# Interface review: a minibinder for the NADH dehydrogenase 30 kDa subunit

The target is the 30 kDa subunit of NADH dehydrogenase (ubiquinone) from Desulfuromonadales.

Target sequence: MAGEEKVQQQFVNRFPELSGSIRIVRSRRIFVDVPDQRFLEVLDYVRGELGFPILCLIVGLDEGENFGVIYILASGDGTLASLTRRIPRDEPVICSIYDRMPNSEIYERELVDMFGIHVTGLPDGSRYPLPDDWPEGQFPLRKDWTPDMLDQVEVAVNG

Starting binder: DYAEEVMDEAQYLMAYFQKEGEFPKEAEKLLDKMYELAEKLEPITKAILTKLIIKVMAIYYLVN

Predicted complex (target, then binder):
Amino acid sequence: MAGEEKVQQQFVNRFPELSGSIRIVRSRRIFVDVPDQRFLEVLDYVRGELGFPILCLIVGLDEGENFGVIYILASGDGTLASLTRRIPRDEPVICSIYDRMPNSEIYERELVDMFGIHVTGLPDGSRYPLPDDWPEGQFPLRKDWTPDMLDQVEVAVNG
Amino acid sequence: DYAEEVMDEAQYLMAYFQKEGEFPKEAEKLLDKMYELAEKLEPITKAILTKLIIKVMAIYYLVN
């Protein structure tokens, strides 16, 4: 049995109700669509028991009615586990994973700045990556943002 | 507009990756196109969208 097939079997044994949510799409590429309310439990199992302790990056996506948040984890042998949680665009709230994987902080700040996702439990700190004078309520990786919205704010600030 | 094209291409590549576990054969050309489009934008918008392109590229290098 290939290593990723063992990982899938262990996952299904632990989370039988999520058996339809894990896919091996190609060699060493595992994808899990995680219900948001189960995310931290699944993350702990994948990073610990399944052996994916390396957080490579976190990516936010505007999917229209939802934001998708993709956590790409790696094992020591180069297998990737991509965990996706989806949250409603109109209630965009997630719990931070900072206390589990502290290198998440910078990626989670990007979710806040670029998408306006509220990340609960993130330590106090400077905003990133947008400048301090970036207009509130403008989230430049949302599909409904356009660059000309900056022109309107610039006029208001100066007026 | 160019900013919308960059974002649409990033979304396409990410959706493809989530479905197929790899990027399409034309991914390098699409990434090059995204950079070329970003070069035509205002400096602030270019900086923002370049960060998006770099994130997509990071995934490309992880899987290739």

All structures and effects on binding described here are computed, and none has been tested experimentally.

## The binder's C-terminal end

Step 1 makes E22S and L62F. Binder E22 forms a salt bridge with target R26, and L62 rests against target C56 and L80. The pair produces weaker predicted binding and is dropped. F62 keeps the same neighbours, while S22 loses the salt bridge, a plausible cost.

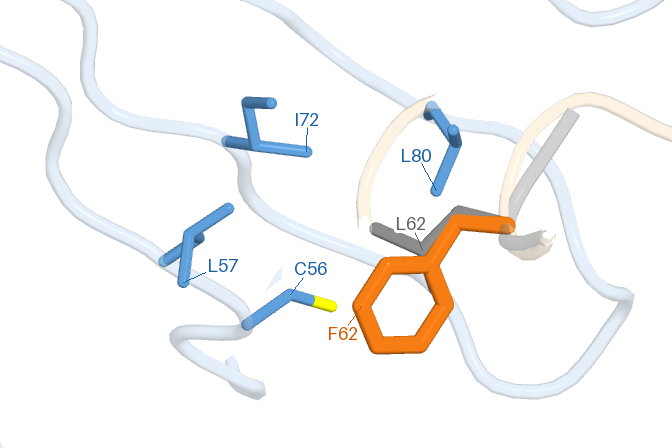
L62F beside target C56 and L80, with the old side chain gray, the new one orange and target residues blue. Here and below, any dashes link polar atoms that lie close in one sampled model; only those that persist from model to model count as bonds in the text.

Step 2 tries L62Y at the same site, plus L49W, where leucine grazes target L141. Affinity is estimated to be lower than the starting design's. W49 reaches target W145, and Y62 trades target L80 for L57. Either ring may be too bulky.

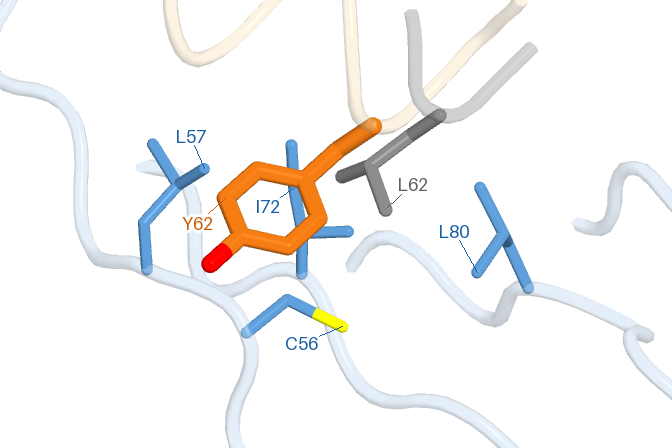
L62Y near target C56, L57 and L80.

## The central faces of helices 1 and 3

Step 3 combines F17I and K51E. Binder F17 lies against target F31 and I72, and K51 against target P129. With both made, recognition is predicted to deteriorate sharply, and no reliable bound arrangement emerges. Losing the ring and placing an acid near target E110 could both contribute.

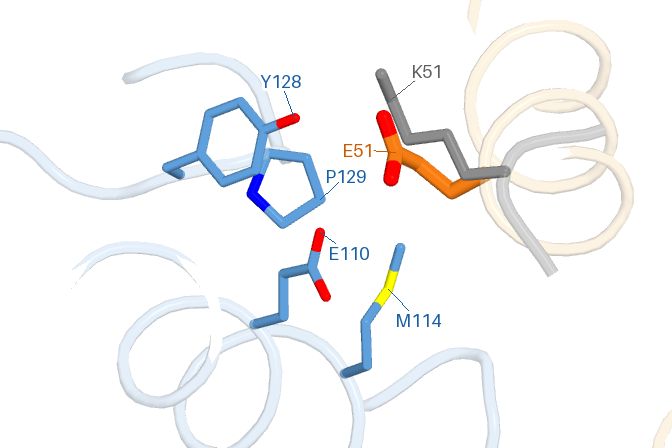
K51E near target E110, Y128 and P129.

Step 4 makes M14S and K55E. Binder M14 touches target L61, while K55 pairs with target E110 and hydrogen-bonds to the I58 backbone. The result is far weaker predicted binding. The complex cannot be modelled convincingly, probably because attraction to E110 becomes repulsion while serine removes hydrophobic cover.

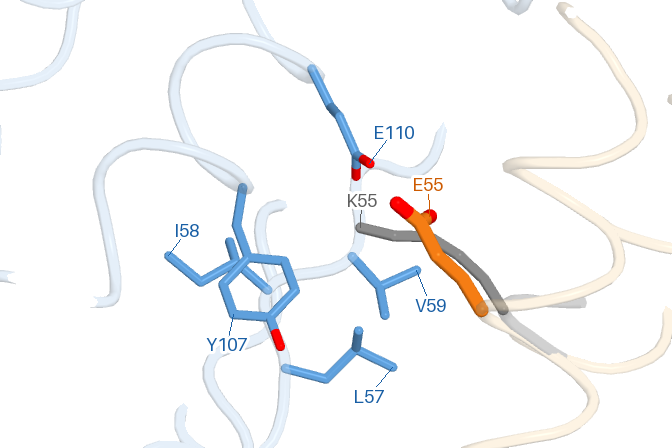
K55E near target I58 and E110.

Step 5 introduces Q11H and V63I, at positions touching target K143 and R29 respectively. Estimated affinity stays close to that of the starting design, which remains the working design. H11 bonds to the target's L141 backbone and the I63 backbone gains target R26, but contacts lost elsewhere may offset these.

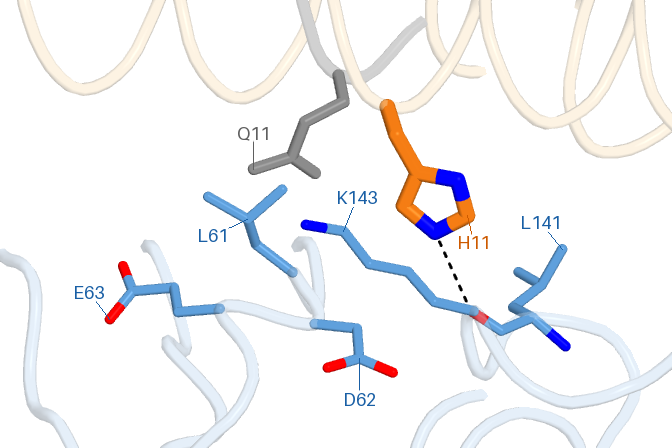
Q11H near target L141 and K143.

Step 6 pairs I59R with V63L. Binder I59 sits against target L57 and I72, and V63 meets target R29. Should both be made, recognition is expected to deteriorate greatly. No dependable complex is obtained, and a charge forced onto that hydrophobic patch is the likeliest cause.

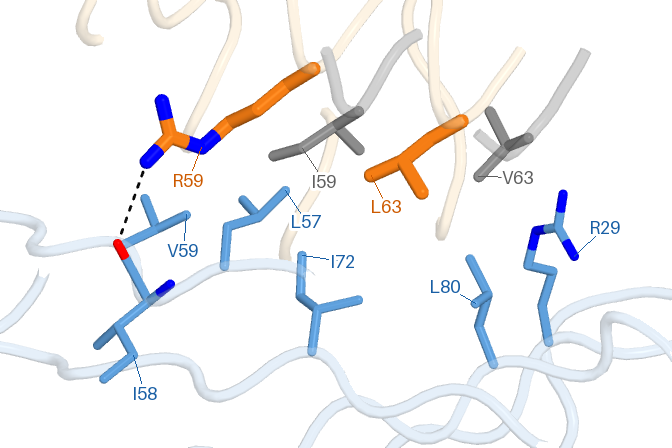
I59R and V63L near target R29, L57 and I72.

## The target loop around P129

Step 7 makes D1N and A47Y, where neither original residue has a steady target contact. This produces tighter predicted binding, and both substitutions enter the working design. Y47 hydrogen-bonds to the target's P129 backbone, while binder I44 and K51 gain target P131 and Y128. N1 stays unengaged, so tyrosine securing this loop is the likelier explanation, though it is not tested alone.

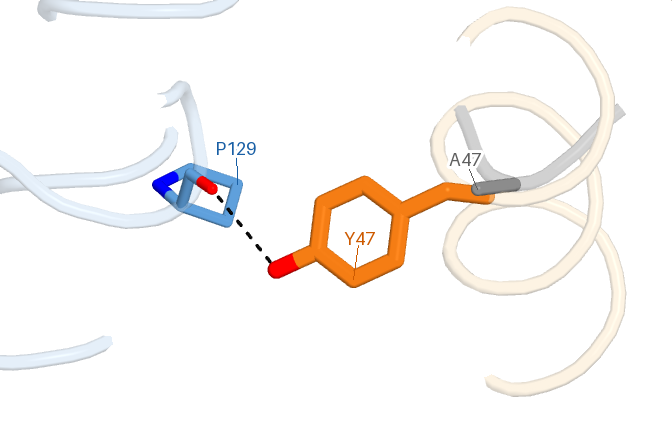
A47Y beside target P129.

## The target strands around F31

Step 8 combines L62F and V63M. Binder L62 contacts target C56 and L80, while V63 only brushes target R29 and L80. Affinity is estimated to be far below the working design's. M63 reaches target F31, but binder F17 loses target I72 and binder E22 loses its salt bridge. The larger residues may displace their neighbours.

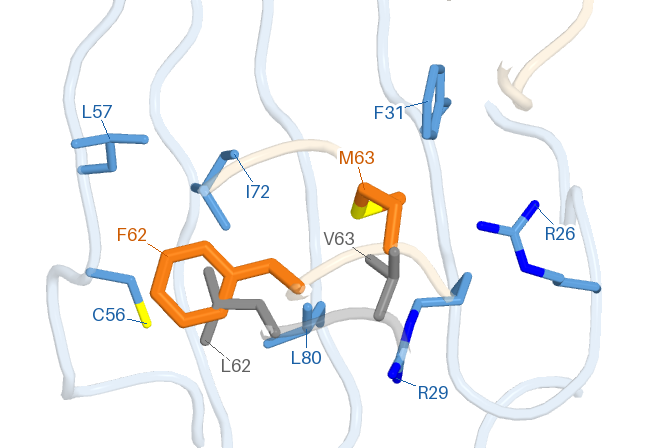
L62F and V63M near target R29, F31, C56 and L80.

Step 9 makes A3S and F17I. Binder A3 skims target P147, and F17 covers target F31 and I72. With these changes, modelled recognition deteriorates greatly. S3 contacts P147, but I17 hardly reaches F31, suggesting that a shorter, branched side chain cannot replace the ring.

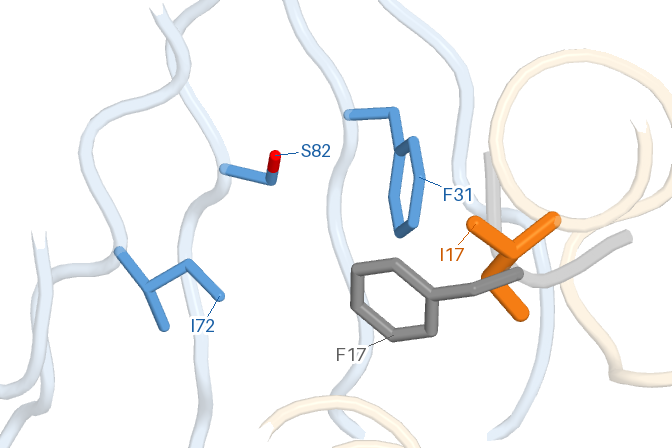
F17I near target F31 and I72.

## The target loop around L141

Step 10 introduces E4K and M7R. Binder E4 has no steady partner, and M7 leans on target L141. The pair yields tighter predicted binding and is carried forward. R7 keeps L141 and hydrogen-bonds to the backbone of target P140, R142, K143 and W145, while K4 finds no partner. Arginine's several donors probably suit the loop's carbonyl oxygens.

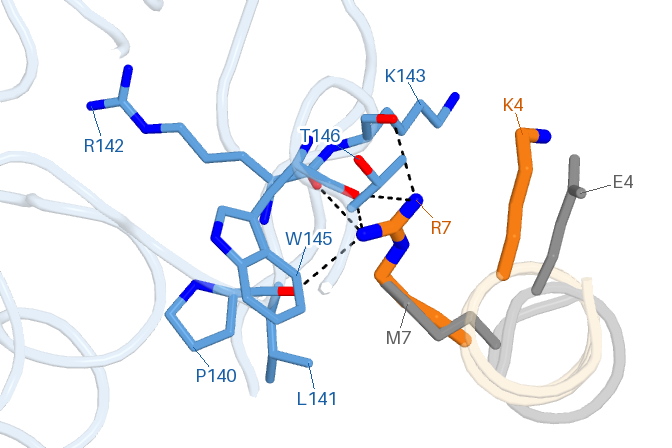
M7R and E4K with target P140, L141, R142, K143 and W145.

## The target's L61 strand and facing loops

Step 11 makes M14F and V63E. Binder M14 touches target V59 and L61, and the V63 backbone bonds to target R26 and R29. Estimated affinity is close to the working design's, so neither is kept. F14 covers the same patch, and E63 swaps the backbone bonds for a salt bridge with R26, apparently an even exchange.

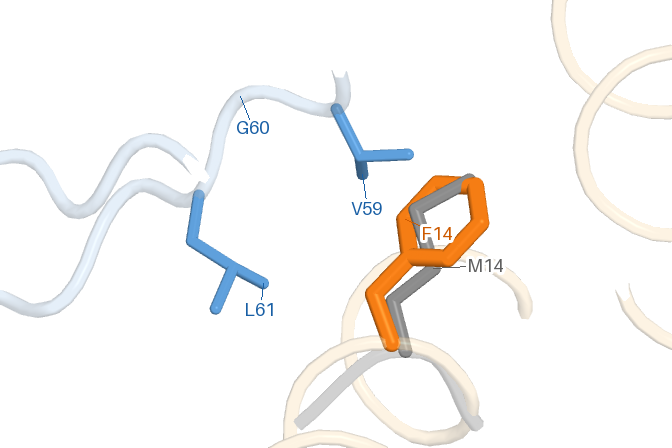
M14F beside target V59 and L61.

Step 12 pairs Q11H with I48T. Binder Q11 bonds to the target's D62 backbone, and I48 nestles among target M114, L130, W134 and P140. Should both be made, recognition is predicted to deteriorate. H11 preserves the bond, but T48 loses W134, suggesting that threonine is too small or polar for this pocket.

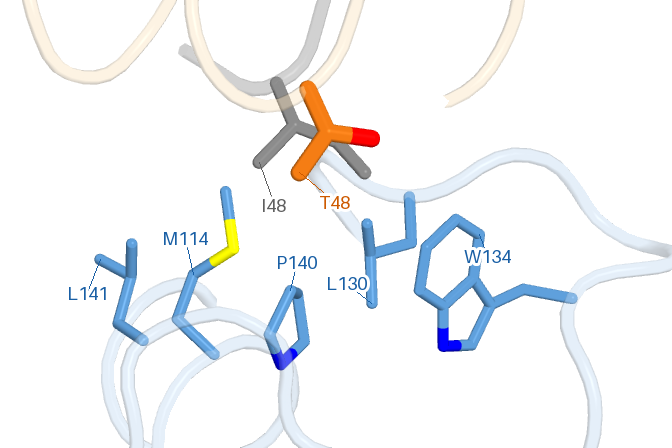
I48T among target M114, L130, W134 and P140.

Step 13 makes Q11Y and K51H. Binder Q11 engages target D62, and K51 engages target Y128 and P129. Predicted binding is essentially unaltered, and the working design stands. Y11 adds a bond to the target's L141 backbone and H51 one to target E110. Binder Q18, however, loses its bonds to target D33 and T84, perhaps cancelling the gains.

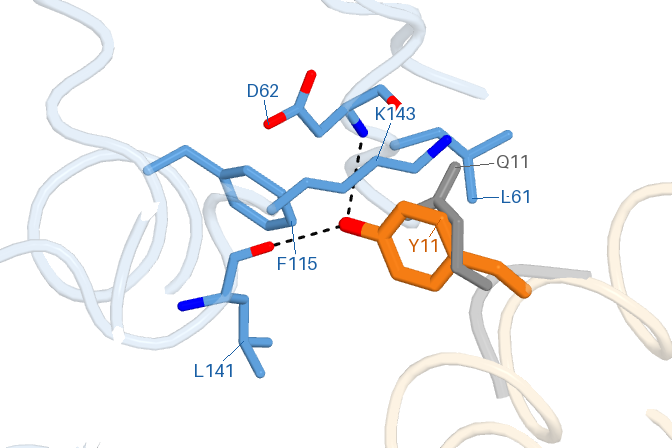
Q11Y near target L61, D62, L141 and K143.

Step 14 introduces K19R and I44V. The binder's K19 backbone bonds to target R23, and I44 touches target P131 and W134. Affinity is estimated to be about the same, and neither is adopted. R19 retains the bond, which needs no particular side chain. V44 keeps only W134, so the P131 contact may matter little.

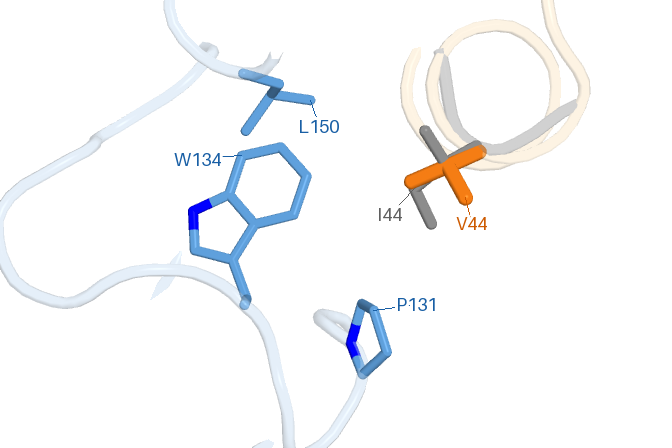
I44V beside target P131 and W134.

## The two ends of the interface

Step 15 combines K4E and T45L. Binder K4 lacks a steady contact, and T45 touches target P147. With both made, recognition is expected to improve, and this becomes the working design. The restored E4 meets target T146 and P147, while binder L45 and N1 also contact P147. Leucine may suit the nonpolar proline ring better, but the two substitutions' effects cannot be separated.

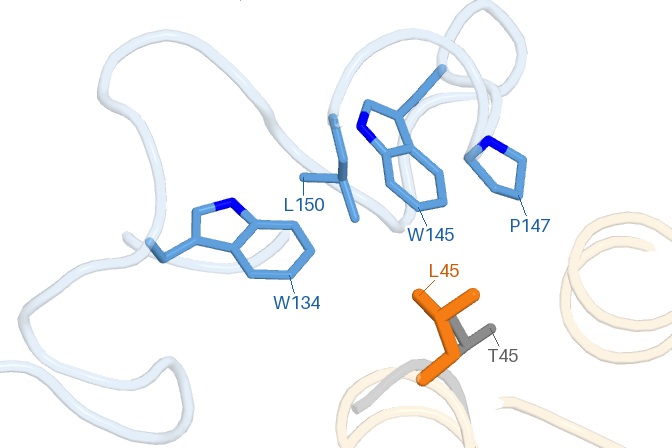
T45L near target W145, P147 and L150.

Step 16 makes Q11G and L62F. Binder Q11 contacts target L61 and D62, and binder L62 contacts target C56 and L80. These substitutions produce weaker predicted binding. G11 loses the D62 bond and F62 loses L80. Glycine may also destabilize the helix.

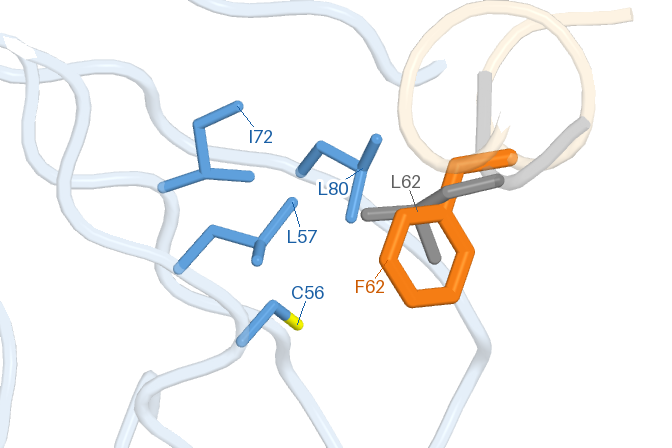
L62F near target C56 and L80.

Step 17 pairs F17Q with L45Y. Binder F17 rests on target F31 and I72, and L45 on target P147. Estimated affinity is far lower than the working design's. Y45 adds target W145, L150 and a bond to the P147 backbone, but Q17 scarcely meets F31 and binder Q18 loses target D33. Removing the F17 ring probably outweighs the additions.

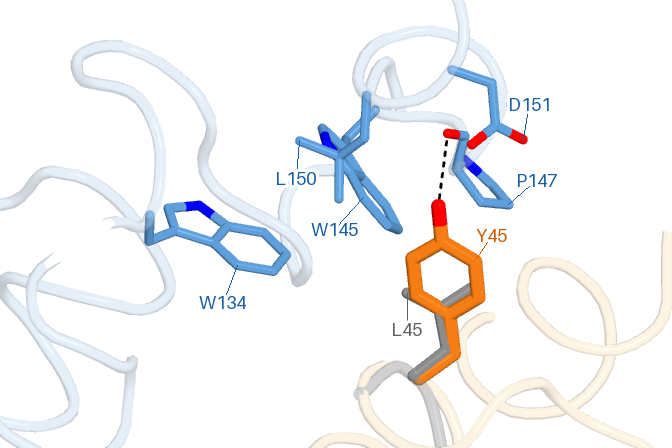
L45Y near target W145, P147 and L150.

Step 18 makes R7L and V63E. Binder R7 bonds to the backbone of target R142 and W145, and V63 contacts target R26, R29 and L80. Should both be made, recognition is predicted to deteriorate severely. E63 forms salt bridges with both arginines, and L7 touches target L141 and W145 without hydrogen bonding. Since V63E is tolerated in step 11, losing R7 is the likelier cause.

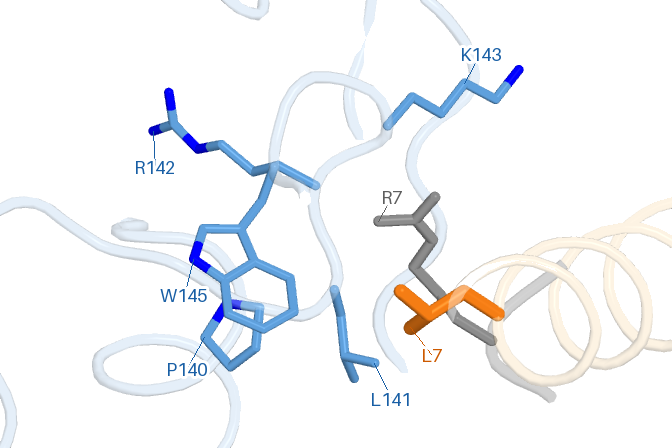
R7L beside target L141, R142 and W145.

Step 19 combines L45Y and K51R. Binder L45 touches target P147, and K51 contacts target Y128 and P129. The pair produces weaker predicted binding and is dropped. Y45 gains target W145 and L150, and R51 adds a salt bridge with target E110, so the contacts do not explain the decline.

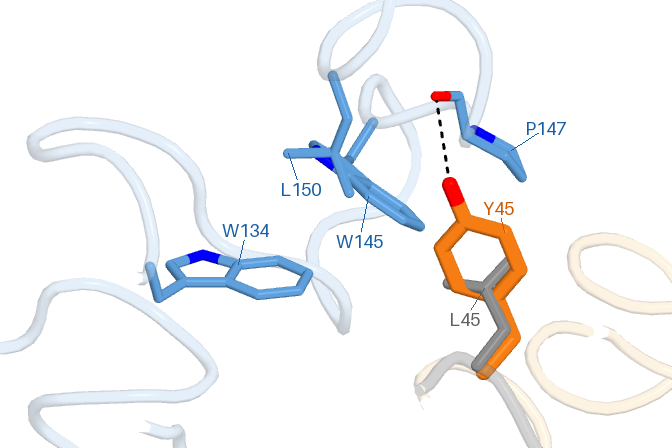
L45Y with target W134, W145, P147 and L150.

## What this target wants from a binder

The best design is the one from step 15, carrying D1N, M7R, T45L and A47Y. It is predicted to bind far better than the start, with a confidently modelled interface.

Final binder: NYAEEVRDEAQYLMAYFQKEGEFPKEAEKLLDKMYELAEKLEPILKYILTKLIIKVMAIYYLVN

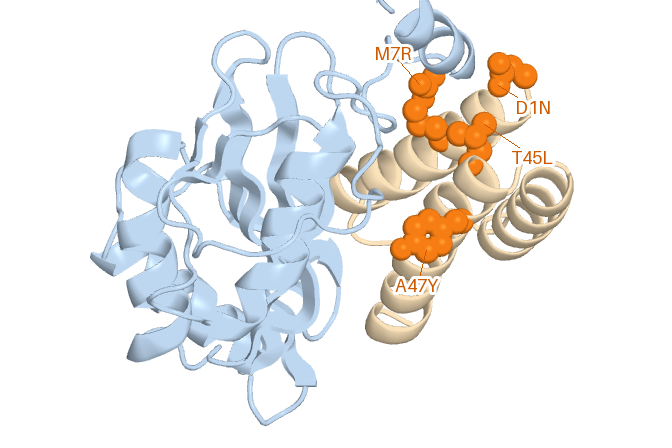
The final complex, with the target pale blue, the binder pale orange and side chains that differ from the start as orange spheres.

The predictions favor hydrogen-bond donors facing the backbone of the target's loops: arginine at binder position 7 for target R142 and W145, and tyrosine at 47 for target P129. They also favor keeping binder K55 opposite target E110, and binder Q18 bonded to target D33, T84 and R86.

For hydrophobic contact, they favor an aromatic F17 over target F31 and I72, and methionine or phenylalanine at 14 over target V59 and L61. Aliphatic side chains suit helix 3: L45 at target P147, I48 in the pocket by target W134, I59 at target L57 and I72, and L62 at target C56 and L80. Binder positions 11, 44 and 63 accept some variation.

The models disfavor acids at binder positions 51 and 55, arginine at 59, aromatic rings at 45 and 62, and the smaller replacements tried at 7, 11, 14, 17 and 48. Every substitution is tested in a pair, so these preferences are inferences, best supported where a pattern repeats, as at 17 and 62.